# Mutating a minibinder against FabZ

The starting design is a 65-residue minibinder with three helices, which lies against the 3-hydroxyacyl-[acyl-carrier-protein] dehydratase FabZ from Enhygromyxa salina mainly through its second and third helices. All structures and outcomes here are computational predictions, not assay measurements.

Target sequence: MNLLAAPLERSGIEVLLPHRSPILLVDRVTAFHGPPRSELRASFRVAADHPILAGHFPGRPIWPGVLTIEGLAQTANLLGVLLPLIGEDGALTVDLAAAREPEAVAHRGLLASVEVKLLHVVEPGDLLEYAARLVGGRGPVHRVEVSAAVGRRVVARGSIAVAVES

Starting binder: GPEETIKTLERKAEESGDPLVITAARNLRKRWERTRDEDDHDTMVAAFLQLLANRQAIAAQAAAR

On helix 3, binder A47, Q50 and L51 cover the target helix carrying N77, G80, V81, P84 and L85. Farther along, binder N54, R55 and Q61 hydrogen-bond to the target backbone at L16, V15 and P18, respectively. From helix 2, binder N27 bonds to the backbone of target P84 and I86.

Each step mutates the current lead, meaning the best binder so far.

## 1. K12R

K12R scores about level with the starting design and is not kept. The helix 1 lysine has no lasting target contact, and arginine only brings a positive charge near target R108, which is also positive.

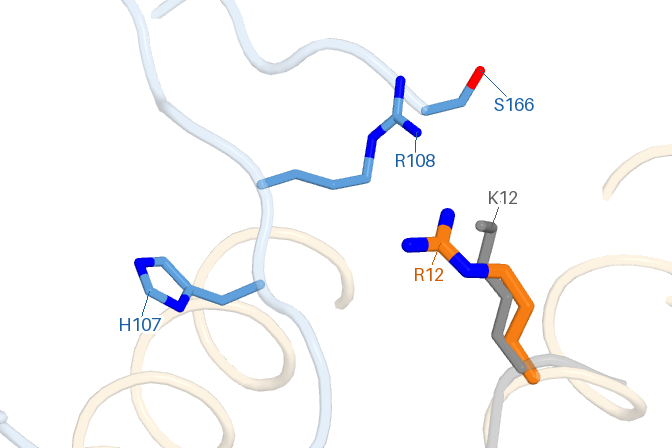
K12R near target H107 and R108, with the old side chain gray, the new one orange and target residues blue. In every panel, a dashed line is a polar contact in that particular model; a bond that most other predictions lack is treated as absent in the text.

## 2. K12R/D39E/Q50M

K12R/D39E/Q50M is computed to be favorable and becomes the current lead. On helix 3, Q50 lay against target N77 and V81, whereas methionine meets N77, G80, L110 and V162. Binder R12 now touches target R108, and position 39 still only grazes target G137.

A flexible, nonpolar side chain reaching hydrophobic neighbors is the likeliest explanation, although Q50M is not tested alone.

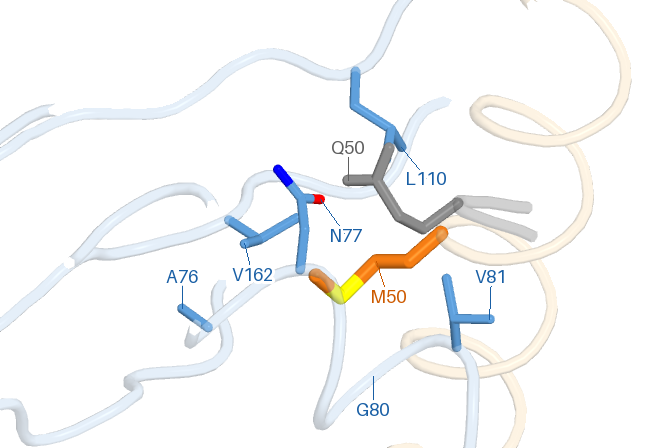
Q50M among target N77, G80, V81, L110 and V162.

## 3. S16L/L51F

The calculation strongly disfavors S16L/L51F. In the current lead, S16 on helix 1 skims target E103 and V105, while binder L51 rests on target V81 and P84. The variant cannot be placed reliably. A rigid ring may fit poorly against that target helix, but either mutation could be responsible.

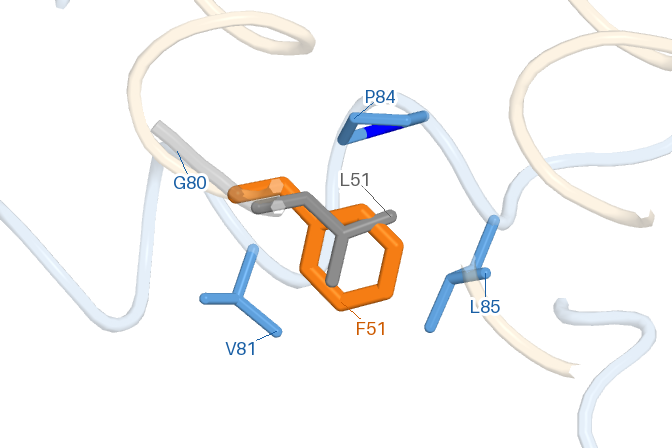
L51F beside target V81, P84 and L85.

## 4. T43N

T43N is expected to enhance affinity and is carried forward. Like threonine, asparagine at this helix 3 position touches target L134, but it adds a hydrogen bond to target H142. Its amide reaches farther than the threonine hydroxyl, which plausibly accounts for the gain.

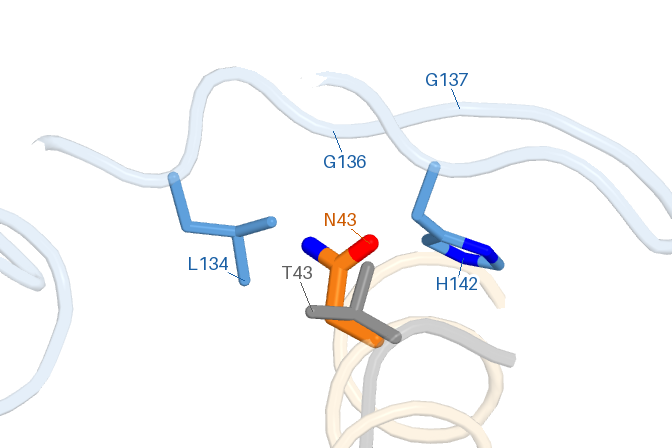
T43N with target L134 and H142.

## 5. L20M/K30R/Q56L

L20M/K30R/Q56L scores far below the current lead. On helix 2, M20 settles against target L16, L85 and V94, where leucine made only glancing contacts, and binder R30 turns a contact with target E88 into a salt bridge. On helix 3, L56 keeps glutamine's partners, target V105 and H107. These apparently helpful contacts do not explain the drop.

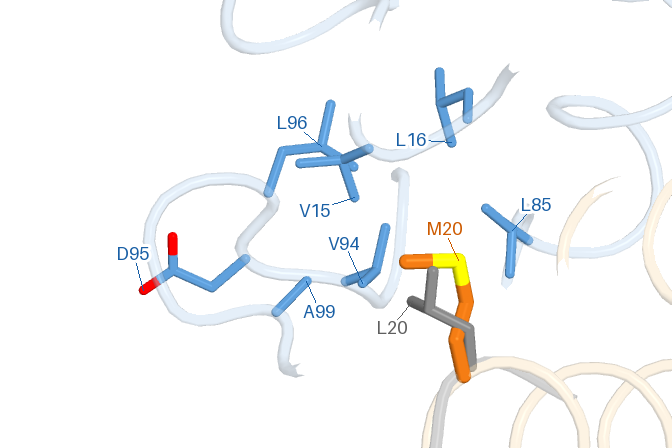
L20M near target L16, L85 and V94.

## 6. D42E

D42E is computed to be roughly neutral, so aspartate stays. This helix 3 residue hydrogen-bonds to target H142 through its backbone both before and after, so a longer side chain with the same charge probably has little to add.

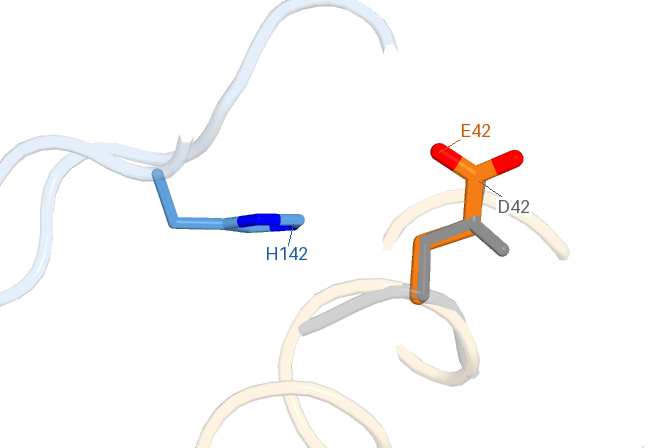
D42E next to target H142.

## 7. D18Q/D42L/M50F

D18Q/D42L/M50F is computed to be highly unfavorable. Beforehand, binder loop residue D18 touches target P102, the binder's D42 backbone bonds to target H142, and binder M50 sits among target N77, G80, L110 and V162. Afterward, no dependable binding arrangement emerges. Phenylalanine may be too rigid for methionine's space, though the loss of the aspartates could also matter.

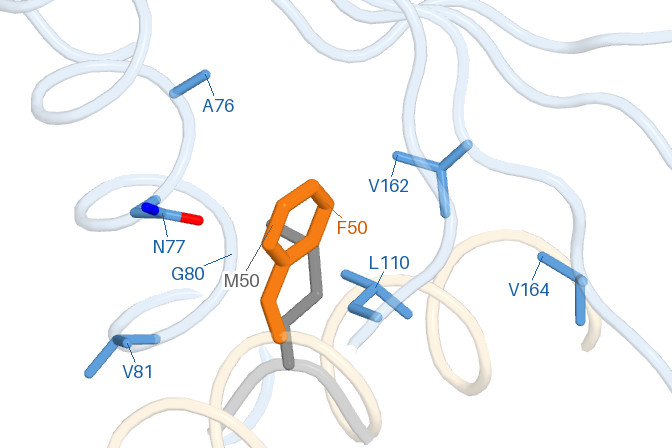
M50F amid target N77, G80, L110 and V162.

## 8. D40F/L51W/N54F

D40F/L51W/N54F is expected to reduce affinity sharply. All three sit on helix 3, where D40 brushes target P35, binder L51 contacts target V81 and P84, and binder N54 contacts target P18 and V81. With the aromatic replacements, the binder's placement becomes uncertain. Crowding at the closely fitted positions 51 and 54 is a reasonable guess.

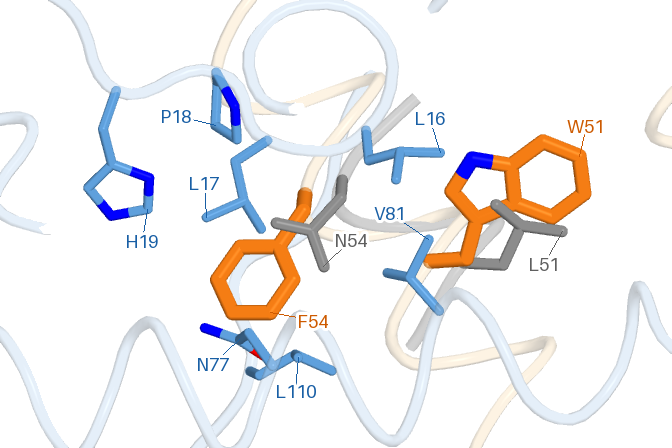
N54F and L51W, overlaid on the earlier design's pose, near target L16, P18, N77 and V81.

## 9. D42E/A53G

D42E/A53G is heavily disfavored by the calculation. Binder A53 touches target L110, and glycine gives up that contact. Binder E42 also loses the backbone bond to target H142 and merely grazes G139.

Since D42E alone is neutral, A53G is implicated, at least in this pairing. Glycine removes a packing methyl group and may loosen helix 3.

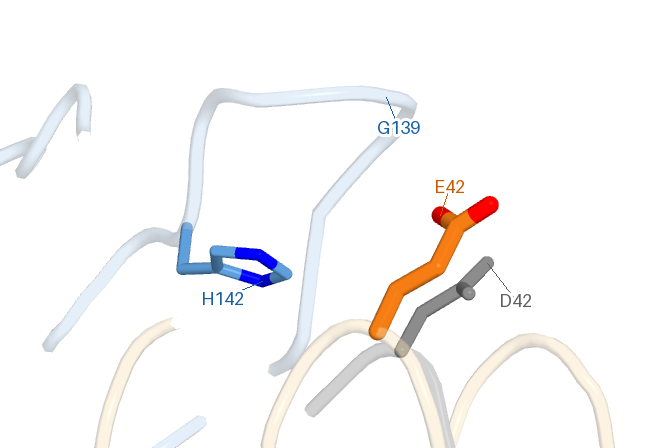
D42E with target G139 and H142.

## 10. D40N/D42T

With D40N/D42T, the design scores far below the current lead. Position 40 remains at the edge of target P35, while binder T42 leans on target H142 without the earlier backbone bond. Binder R31 and A47 lose contact with target P35 and L83, respectively. Removing negative charges early in helix 3 might disturb its seating, but the cause is unresolved.

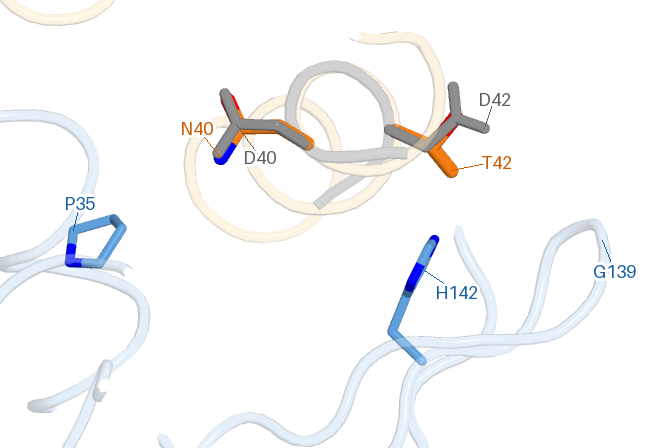
D42T and D40N near target P35, G139 and H142.

## 11. A24P/Q56M/Q61E

A24P/Q56M/Q61E is computed to be very unfavorable. Binder P24 adds target L85 to its P84 contact, and binder M56 adds target A106 to V105 and H107. However, binder E61 loses glutamine's bond to the target P18 backbone, and binder N27 loses its bond to target P84.

Proline may distort helix 2, and glutamate cannot donate a hydrogen bond as glutamine does, so either could contribute.

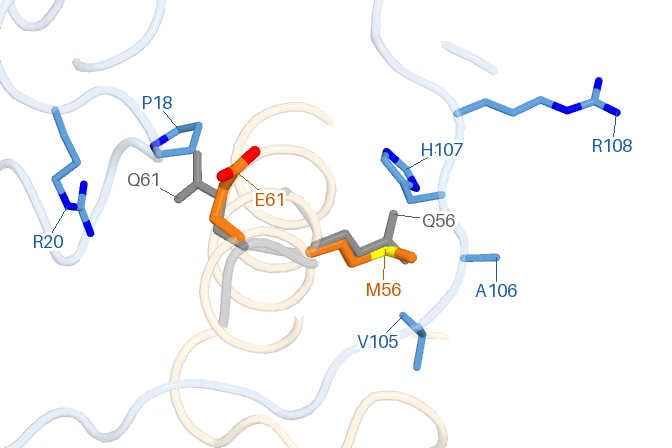
Q56M and Q61E with target P18, V105, A106 and H107.

## 12. A47S

A47S leaves predicted affinity about unchanged and is not adopted at this step. The helix 3 alanine touches target G80, L83 and P84. Serine keeps the P84 contact and hydrogen-bonds to target H142 and the G80 backbone. Meanwhile, binder D42 and the N43 side chain lose their bonds to that histidine, so gains and losses may cancel.

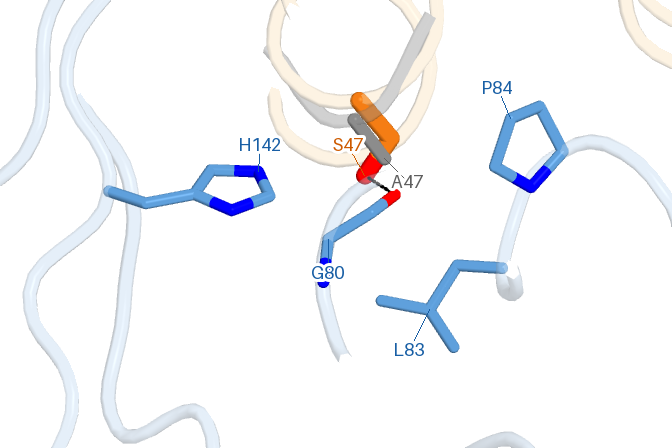
A47S among target G80, L83, P84 and H142.

## 13. N27S/R55E

A large reduction in affinity is expected from N27S/R55E. Binder N27 normally bonds to the target backbone at P84 and I86, while binder R55 bonds to the target V15 backbone and lies against P102. The variant has no trustworthy docked position. Serine may be too short, and glutamate lacks arginine's hydrogen-bond donors, but their effects cannot be separated.

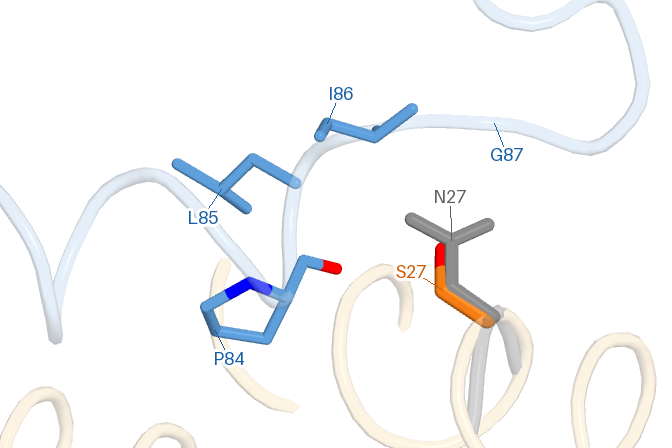
N27S, overlaid on the earlier design's pose, beside target P84, L85 and I86.

## 14. D42S/N43E/A62S

D42S/N43E/A62S, all on helix 3, scores far below the current lead. S42 adds a side-chain bond to target H142, and binder S62 bonds to target E101, which alanine hardly reached. Binder E43 touches target L134 and G136 but loses asparagine's bond to H142, and binder M44 leaves target L83. Those losses may outweigh the new bonds.

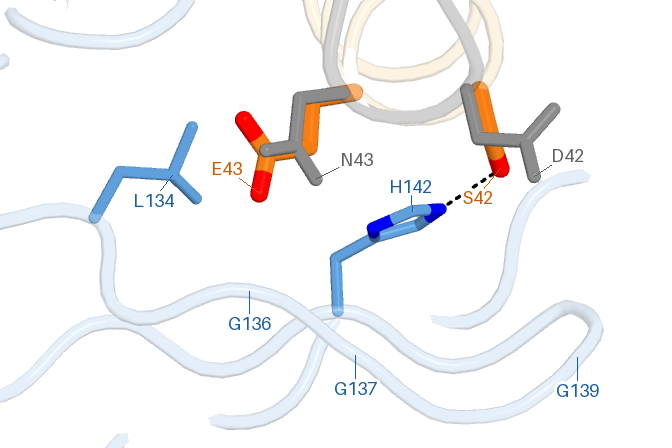
N43E and D42S near target L134, G136 and H142.

## 15. D18E/A24S/R34K

D18E/A24S/R34K is strongly disfavored by the calculation. Loop position 18 still touches target P102. On helix 2, position 24 stays against target P84 and position 34 stays on the fringe of target E88. The contacts offer no clear reason for the loss.

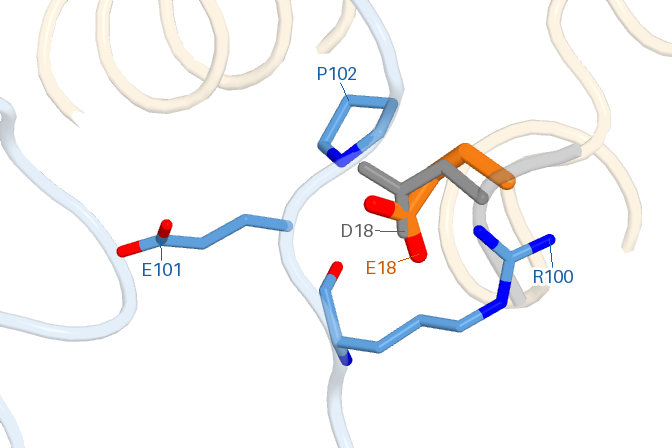
D18E beside target R100, E101 and P102.

## 16. A46I/A47S

A46I/A47S scores above the current lead and replaces it. On helix 3, A46 touched only target H142, whereas isoleucine spans P140, V141 and H142. Binder S47 again bonds to the target G80 backbone. Binder N43 now bonds to target H142 through its backbone instead of its side chain, and binder D42 lets go.

Because A47S alone is neutral, the larger hydrophobic surface of I46 probably supplies the gain, perhaps with help from the serine.

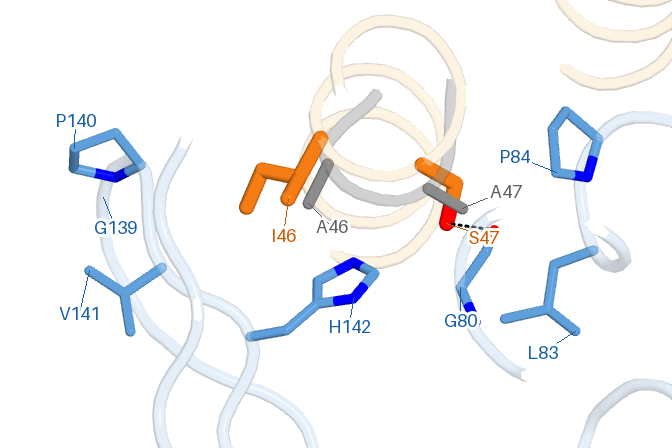
A47S and A46I with target G80, P84, P140, V141 and H142.

## 17. A59F

A59F is expected to reduce affinity greatly and is discarded. Late in helix 3, alanine nestles against the target loop at P102, E103 and A104. Phenylalanine loses that fit and only skims target A98 and A99, suggesting that the ring is too large for the site.

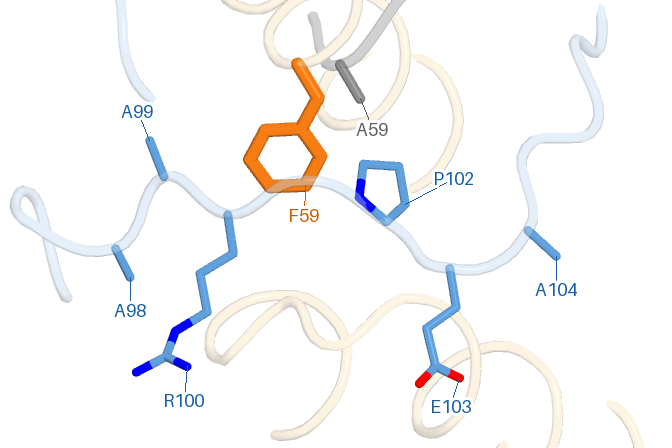
A59F near target A98, A99, P102, E103 and A104.

## What the predictions favor

The best design comes from step 16. It carries K12R/D39E/T43N/A46I/A47S/Q50M and scores far above the start, with a confidently predicted interface.

Final binder: GPEETIKTLERRAEESGDPLVITAARNLRKRWERTRDEEDHDNMVISFLMLLANRQAIAAQAAAR

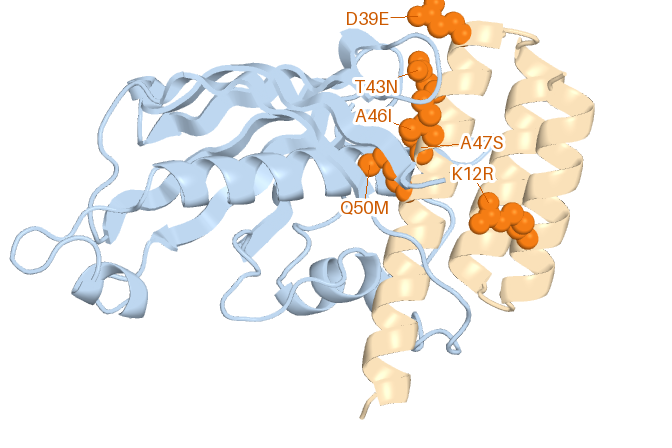
The final complex, with the target pale blue, the binder pale orange and side chains that differ from the start as orange spheres.

Helix 3 carries most of the interface. The predictions favor isoleucine at binder position 46 against target P140 to H142, asparagine at 43 beside target L134 and H142, and probably a flexible methionine at 50 reaching target V162. Small residues suit the close approaches: alanine or serine at 47, and alanine at 53 and 59. The best design also retains L51 for packing and N27, N54, R55 and Q61 for hydrogen bonds to the target backbone, although these are only changed in combinations.

The calculations argue against a bulky ring at 59 and glycine at 53. More tentatively, they disfavor aromatics at 50, 51 and 54, proline in helix 2, and removing the side chains that bond to the target backbone. Extra contacts alone do not ensure better predicted binding.